Designing a minibinder against Mucin-6

A lysine on a loop of human Mucin-6 (MUC6) offers a binder both a charged tip to pair with and a hydrocarbon stem to lie against. Our helical minibinder of 112 residues starts out covering this lysine and a neighbouring strand. However plausible they seem, all structures and binding effects here are computed, not measured.

Target sequence: GHCSLEGGSFVTTFDARPYRFHGTCTYILLQSPQLPEDGALMAVYDKSGVSHSETSLVAVVYLSRQDKIVISQDEVVTNNGEAKWLPYKTRNITVFRQTSTHLQMATSFGLELVVQLRPIFQAYVTVGPQFRGQTRGLCGNFNGDTTDDFTTSMGIAEGTASLFVDSWRAGNCPAALERETDPCS

Starting binder: DIREEVKKLLEEARKLIEEAKKAGDEEAVKLLELAVRLLEEALKTGDPERISYALLFVSMALITAAEKLGDPKAVELLLKAQELLRKALEENNPELIKEAIKLIKEAAELLG

The two are predicted to dock like this:
């Protein structure tokens, strides 16, 4: 299964459903019982400052009971707040540079993350087949059916991306009611 | 020629993968298999920068194995190789890559 975060505001789910949104929050990309120690993958979006109130990806975070790994657009990787030289490993996770522009996080539990640092900060999430039907968050539920990929954190299938995305906020952030979806910018 | 030295290192790494399998060291097997794949992909490009990143990963994989075996000499060689590779990337200096490969091969021989 593949999920992508491209162009600053575009997402394609594990079931290949594309959407875009505008928000300045941390969002849950992926939760699953397949991730050890209550693991979650999250994405941080901030204002891009170009036209309109557009937003773009600025960091990807893997959080569990043991680790908080942050890969940010300033090309710094931290774990639990401490900057790490790459390649860096824990028991189940390795973070390393593929090229001058791409980082990879590989795990023993079937999650792989590739982050493009330049020219645009983008992320590509890959999960193994054991995740099928067992994911939730912005990357969808990985059940082969695009009609319910916009399932909120309360389990409600929505028809619009904005309500779906708002439901997956992590922490105290303004609701997307103040940030309307821009159809073409 | 960096290409030929990388090919020799790949052969040694594959031997170490088989040894790690016999020892039941699942972590070493996984790290070394990924390291071999990354180095093979980098070699296809011929790009010294990609090769340097792959060699940094190879060094980390071997450090993990060396620490489990209690071989501080191998660890020392591999840490120095990583330092040379980081400098090679910073200075765009392929001669430092050659020196790093030498150290990595020496460490691999100690572990084999």
């Amino acid at each position: 299964g593949h999920c992508s975060l491209e162009g600053g505001s575009f997402v394609t789910t594990f079931d290949a459903r594309p959407y875009r949104f505008h928000g300045t929050c941390t969002y849950i990309l992926l939760q699953s019982p397949q991730l050890p120690e209550d693991g979650a993958l999250m994405a941080v979006y901030d204002k891009s400052g170009v036209s309109h109130s557009e937003t773009s990806l600025v960091a990807v975070v893997y959080l569990s009971r043991q680790d908080k790994i942050v890969i940010s657009q300033d090309e710094v990787v931290t774990n639990n707040g401490e900057a790490k030289w790459l390649p860096y490993k824990t028991r189940n996770i390795t973070v390393f540079r593929q090229t001058s522009t791409h980082l990879q996080m590989a795990t023993s539990f079937g999650l792989e993350l590739v982050v493009q640092l330049r020219p645009i900060f983008q992320a590509y999430v890959t999960v193994g087949p054991q995740f099928r039907g067992q994911t939730r968050g912005l990357c969808g539920n990985f059940n082969g059916d695009t009609t319910d990929d916009f399932t909120t954190s309360m389990g409600i299938a929505e028809g619009t991306a904005s309500l779906f995305v708002d439901s997956w906020r992590a922490g105290n952030c303004p609701a997307a009611l103040e940030r309307e979806t821009d159809p073409c910018s | 020629d960096i290409r030929e030295e990388v090919k020799k290192l790949l052969e040694e790494a594959r031997k170490l993968i088989e040894e790690a399998k016999k020892a039941g060291d699942e972590e070493a097997v996984k790290l070394l298999e990924l390291a071999v794949r990354l180095l093979e992909e980098a070699l296809k490009t011929g790009d010294p920068e990609r090769i340097s990143y792959a060699l940094l990963f190879v060094s980390m994989a071997l450090i993990t194995a060396a620490e489990k075996l209690g071989d501080p000499k191998a660890v020392e060689l591999l840490l120095k190789a990583q330092e040379l590779l980081r400098k090679a990337l910073e200075e765009n200096n392929p001669e430092l890559i050659k020196e790093a490969i030498k150290l990595i091969k020496e460490a691999a021989e100690l572990l084999g």

Binder Glu27 forms a salt bridge with that lysine, Lys89, while binder Leu31, Met60 and Thr64 surround it. Binder Leu34, Leu38 and Phe57 cover target Phe96. Each design is compared with the parent sequence, the best so far, and every mutation is in the binder.

1. Problem: What follows from Lys30Arg in helix 2, Thr64Glu in helix 3 and Arg86Tyr in helix 4? Solution: The combination is predicted to be neutral, so the parent sequence stays. Arg30 reaches target Ser108, where lysine had no steady partner. Glu64 rests against target Lys89 as threonine did, without forming a salt bridge. Tyr86 keeps the hydrogen bond to the backbone of target Leu86 but loses Trp85. Small gains and losses may cancel.

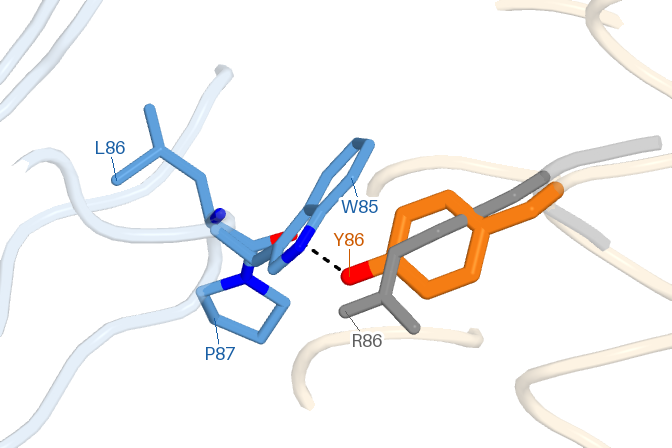
Arg86Tyr beside target Trp85, Leu86 and Pro87, with the old side chain gray, the new one orange and target residues blue. In every panel, a dashed line is a polar contact in that particular model; the discussion ignores those that don't recur across predictions.

2. Problem: How does the binder fare with Tyr53Gln and Met60Glu in helix 3, plus Arg86Thr? Solution: Predicted binding is far weaker, and no reliable pose emerges. Tyr53 lay across target Arg97, Thr99 and Ser100, Met60 against Pro87 and Lys89, and Arg86 against Trp85. Smaller or more polar replacements probably cover these surfaces poorly, though we cannot single one out.

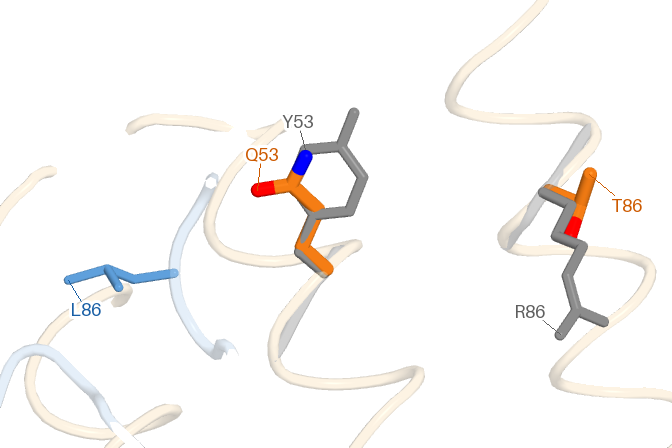
Tyr53Gln and Arg86Thr with target Leu86, the old binder overlaid on the new pose.

3. Problem: What about Leu34Met in helix 2, together with Tyr53Trp and Arg86Trp? Solution: The modelled interface deteriorates sharply, leaving the binder's placement uncertain. Leu34's contact with target Phe96 is at stake alongside those of Tyr53 and Arg86. The bulky indoles may not fit, but the three effects cannot be separated.

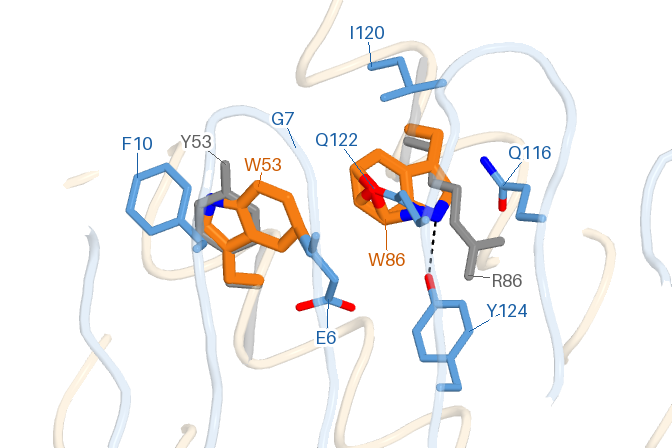
Arg86Trp and Tyr53Trp with target residues including Phe10, Ile120 and Tyr124, the old binder overlaid on the new pose.

4. Problem: What happens with Ala13Ser in helix 1, Lys30Arg, and Val58Leu in helix 3? Solution: The set is predicted to be beneficial and becomes the parent sequence. Unlike lysine, Arg30 hydrogen-bonds to the backbone of target Arg91 and touches Ser108; its guanidinium group suits exposed loop carbonyls. Positions 13 and 58 make no steady target contact before or after, but could contribute indirectly, since Arg30 also appears in neutral design 1.

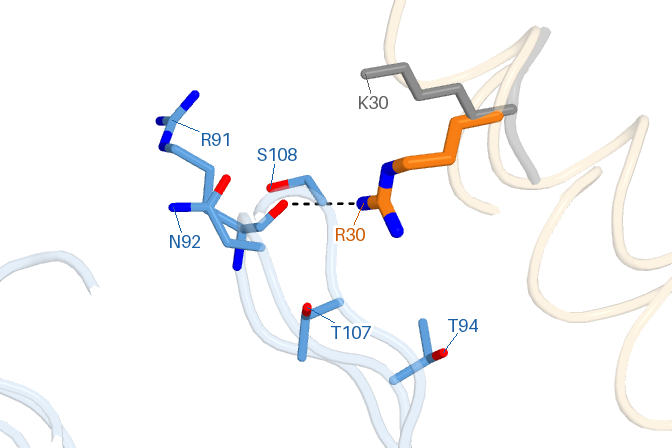
Lys30Arg near target Arg91, Asn92 and Ser108.

5. Problem: Do Met60Leu and Leu69Lys, both in helix 3, change anything? Solution: Predicted binding is about the same, and neither is kept. Leu60 retains methionine's contacts with target Pro87 and Lys89 but misses Tyr88, suggesting that a shorter hydrophobic side chain suffices. Neither residue at 69 engages the target.

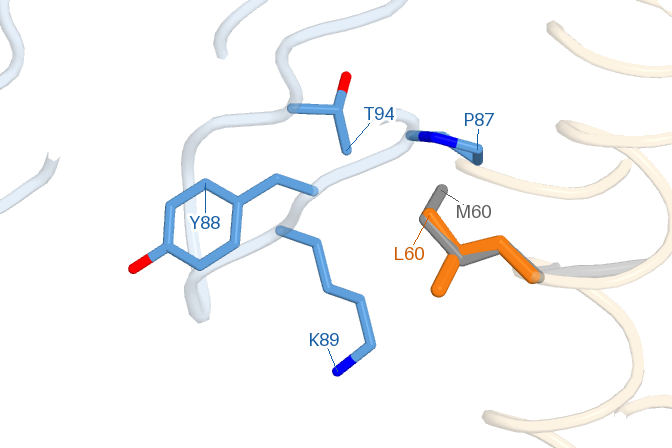
Met60Leu with target Pro87, Tyr88 and Lys89.

6. Problem: And if Leu69Lys comes with Arg86Met? Solution: The pair is predicted to be neutral and is not carried forward. Methionine cannot donate arginine's side-chain hydrogen bond to target Leu86, and it leaves Trp85 for Pro119 and Ile120 as the binder adopts another pose. A similar outcome can therefore conceal a different interface.

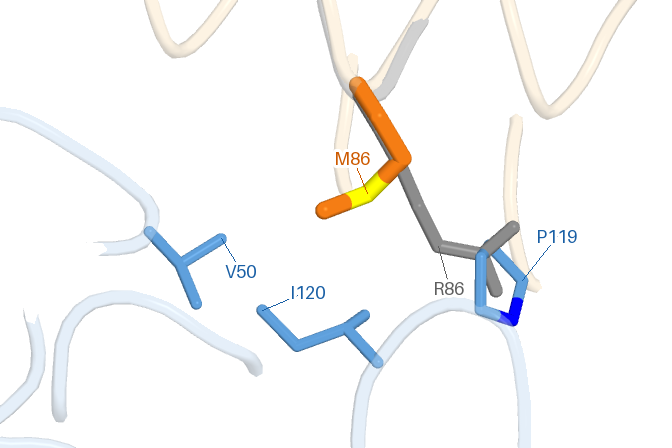
Arg86Met with target Pro119 and Ile120, the old binder overlaid on the new pose.

7. Problem: What do Ala54Gly, Phe57Tyr and Leu69Lys do together in helix 3? Solution: The modelled interaction probably gets weaker. Phe57 lay against target Thr94 and Phe96; tyrosine keeps Phe96 and hydrogen-bonds to Thr94. Positions 54 and 69 remain without steady partners. The new bond may not repay the cost of burying a hydroxyl, or glycine may loosen the helix.

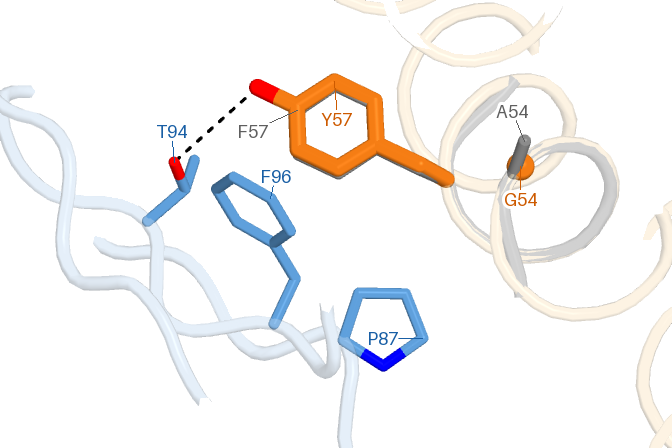
Phe57Tyr and Ala54Gly with target Pro87, Thr94 and Phe96.

8. Problem: What does Leu31Ile do on its own in helix 2? Solution: It is predicted to strengthen binding and joins the parent sequence. Both isomers touch target Lys89, but elsewhere binder Glu49 gains a hydrogen bond to the backbone of target Ser100. Branching closer to the backbone may subtly alter how the binder sits.

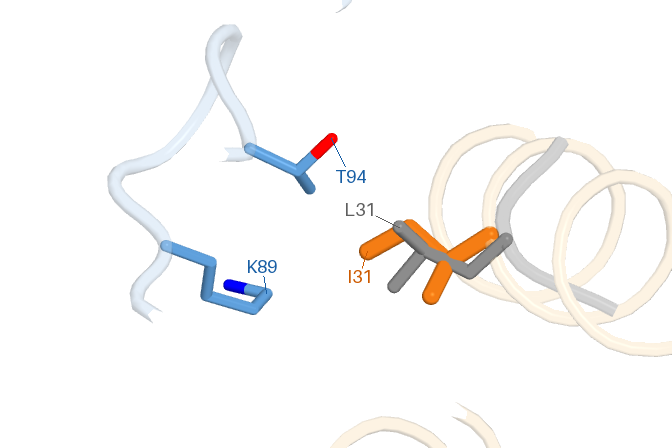
Leu31Ile beside target Lys89 and Thr94.

9. Problem: Where do Ile31Leu, Leu69Lys and, in helix 4, Glu90Trp take us? Solution: Predicted binding is weaker. Leu31 still meets target Lys89, and positions 69 and 90 stay out of steady contact. However, binder Glu49 and Arg86 lose their bonds to the target backbone, and Tyr53 loses target Gln98. This may partly reflect undoing design 8.

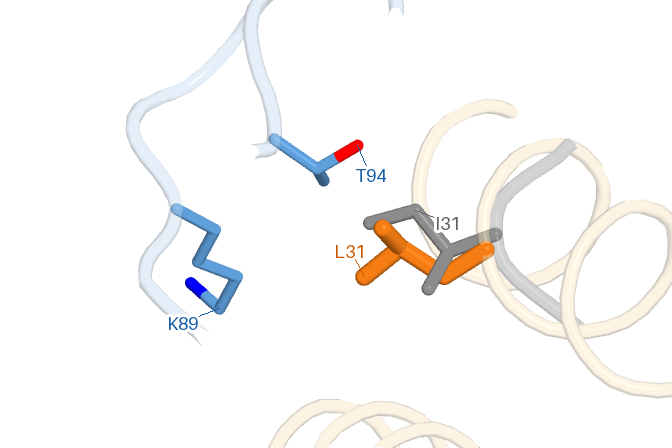
Ile31Leu with target Lys89 and Thr94.

10. Problem: What if Glu90Tyr accompanies Ile31Leu and Leu69Lys instead? Solution: This too is predicted to be deleterious. Leu31 only grazes target Lys89 and Thr94, while Lys69 and Tyr90 find no partner. Binder Met60 gains target Thr94, but the Glu49 bond and Tyr53's contact with Gln98 again disappear, suggesting a poorer fit at that end of the site.

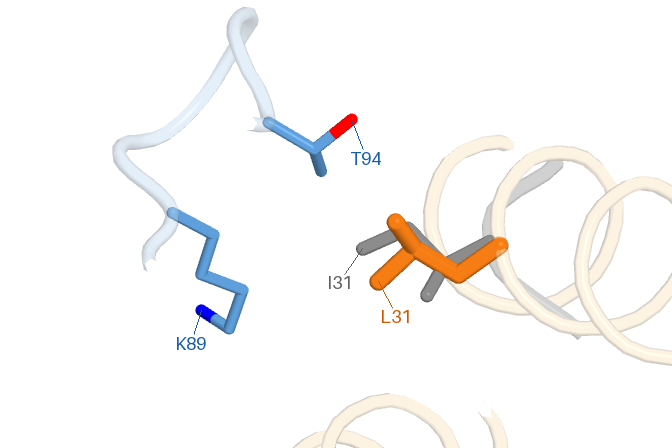
Ile31Leu near target Lys89 and Thr94.

11. Problem: How do Ile31Leu and Leu69Lys fare with Gln82Glu in helix 4? Solution: The modelled interaction gets much weaker, and the pose changes. Position 31 moves from target Lys89 to Gln98 and His102, and position 82 from the edge of Pro87 to Pro119, with 69 still unengaged. A negative charge near Pro87 may be unwelcome, although it is not tested alone.

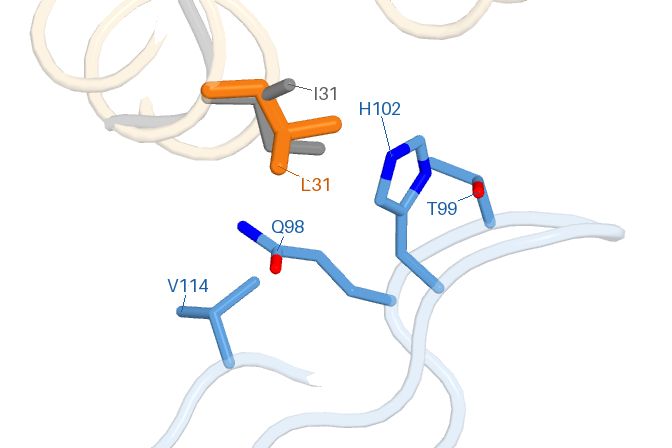
Ile31Leu with target Gln98 and His102, the old binder overlaid on the new pose.

12. Problem: What should we expect from Glu27Leu in helix 2, with Ile31Leu and Leu69Lys? Solution: The design is predicted to be neutral, and the parent sequence stands. The salt bridge to target Lys89 goes, as Leu27 merely brushes Arg91, though Leu31 stays against the lysine. Binder Tyr53 loses target Ser100, but Arg50 gains a hydrogen bond to target Gln98 and Met60 reaches Thr94, which may compensate.

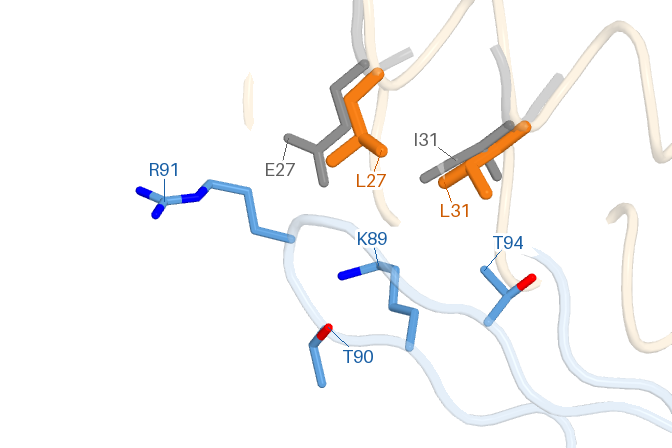
Glu27Leu and Ile31Leu with target Lys89, Arg91 and Thr94.

13. Problem: What comes of pairing Arg30Trp with Ile31Leu? Solution: The modelled interface improves, giving a new parent sequence. Arg30 was by now resting only on target Ser108, whereas tryptophan spreads over Asn92, Ile93, Thr94, Thr107 and Ser108. Leu31 keeps target Lys89 and adds Thr94. The broad, flat indole is the likelier cause, since no other return to Leu31 brings a gain, but the two may cooperate.

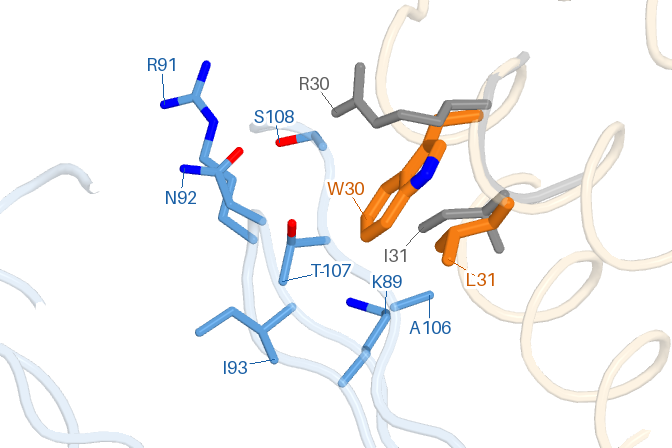
Arg30Trp and Ile31Leu with target Lys89, Asn92, Ile93, Thr107 and Ser108.

14. Problem: What is the effect of Trp30Arg with Leu56Ile and Leu69Lys? Solution: Together they are predicted to weaken binding. Arg30 hydrogen-bonds to the backbone of target Thr90 and Arg91, but retains only Asn92 from tryptophan's patch. In helix 3, Ile56 touches target Pro87 as leucine did. Contacts shift elsewhere too, including a new salt bridge from binder Arg37 to target Glu112. These polar gains apparently cannot replace the lost packing.

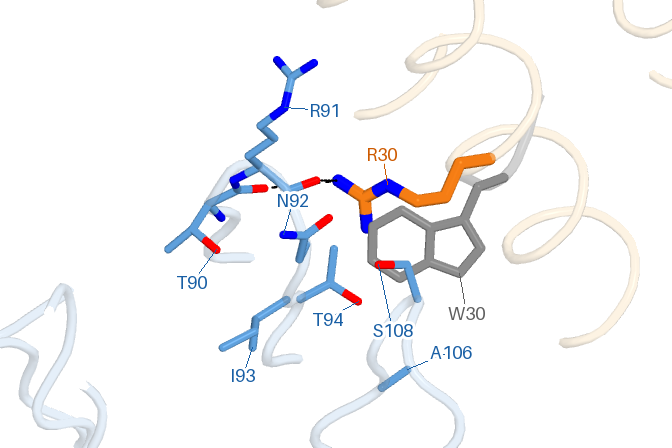
Trp30Arg with target Thr90, Arg91, Asn92 and Ile93.

15. Problem: And Trp30Arg with Leu69Lys and Gln82Tyr? Solution: The combination is predicted to be strongly deleterious, with no dependable pose. It removes the indole and places a large ring where Gln82 skimmed target Pro87. Crowding there is possible, but we have no contacts to confirm it.

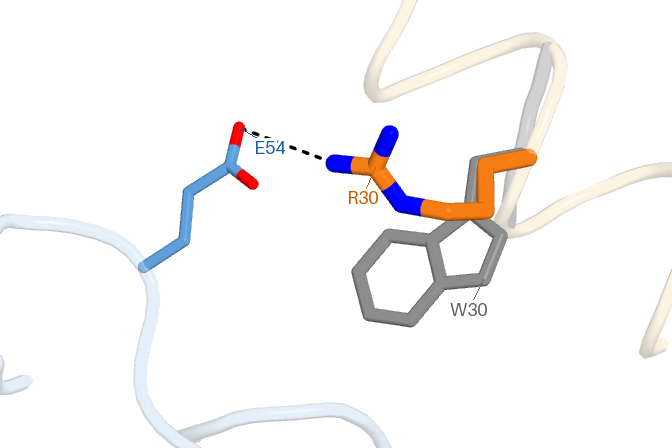
Trp30Arg with target Glu54, the old binder overlaid on the new pose.

The best overall is design 13: DIREEVKKLLEESRKLIEEAKKAGDEEAVWLLELAVRLLEEALKTGDPERISYALLFLSMALITAAEKLGDPKAVELLLKAQELLRKALEENNPELIKEAIKLIKEAAELLG

It differs from the start by Ala13Ser, Lys30Trp and Val58Leu. Its predicted binding is far stronger, and its interface is modelled with confidence.

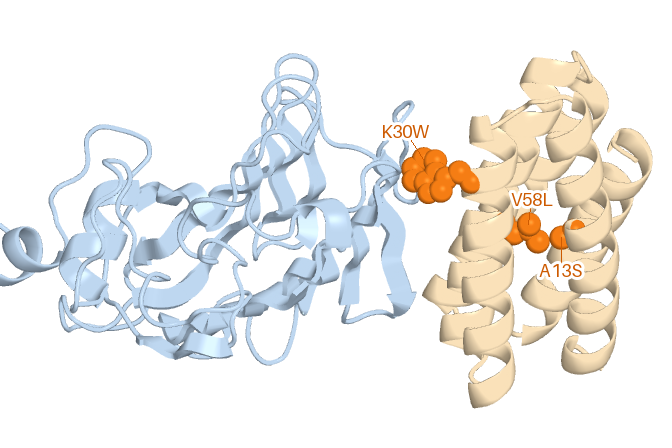
The final complex, with the target pale blue, the binder pale orange and side chains that differ from the start as orange spheres.

What, then, does this target want? The predictions favor a broad aromatic side chain at binder position 30, spanning target Asn92 to Thr94, Thr107 and Ser108. They favor hydrophobic residues around target Lys89: at 31, isoleucine alongside Arg30 or leucine alongside Trp30, and at 60, methionine or leucine. Binder Leu34, Leu38 and Phe57 cover target Phe96, Leu56 meets Pro87, and Tyr53 lies along Arg97 to Ser100. Binder Glu49 and Arg86 add hydrogen bonds to the target backbone, while Glu27's salt bridge appears replaceable.

The predictions discourage returning Trp30 to arginine, replacing Tyr53 or Gln82, and combining Gly54 with Tyr57, although each warning rests on designs with several mutations.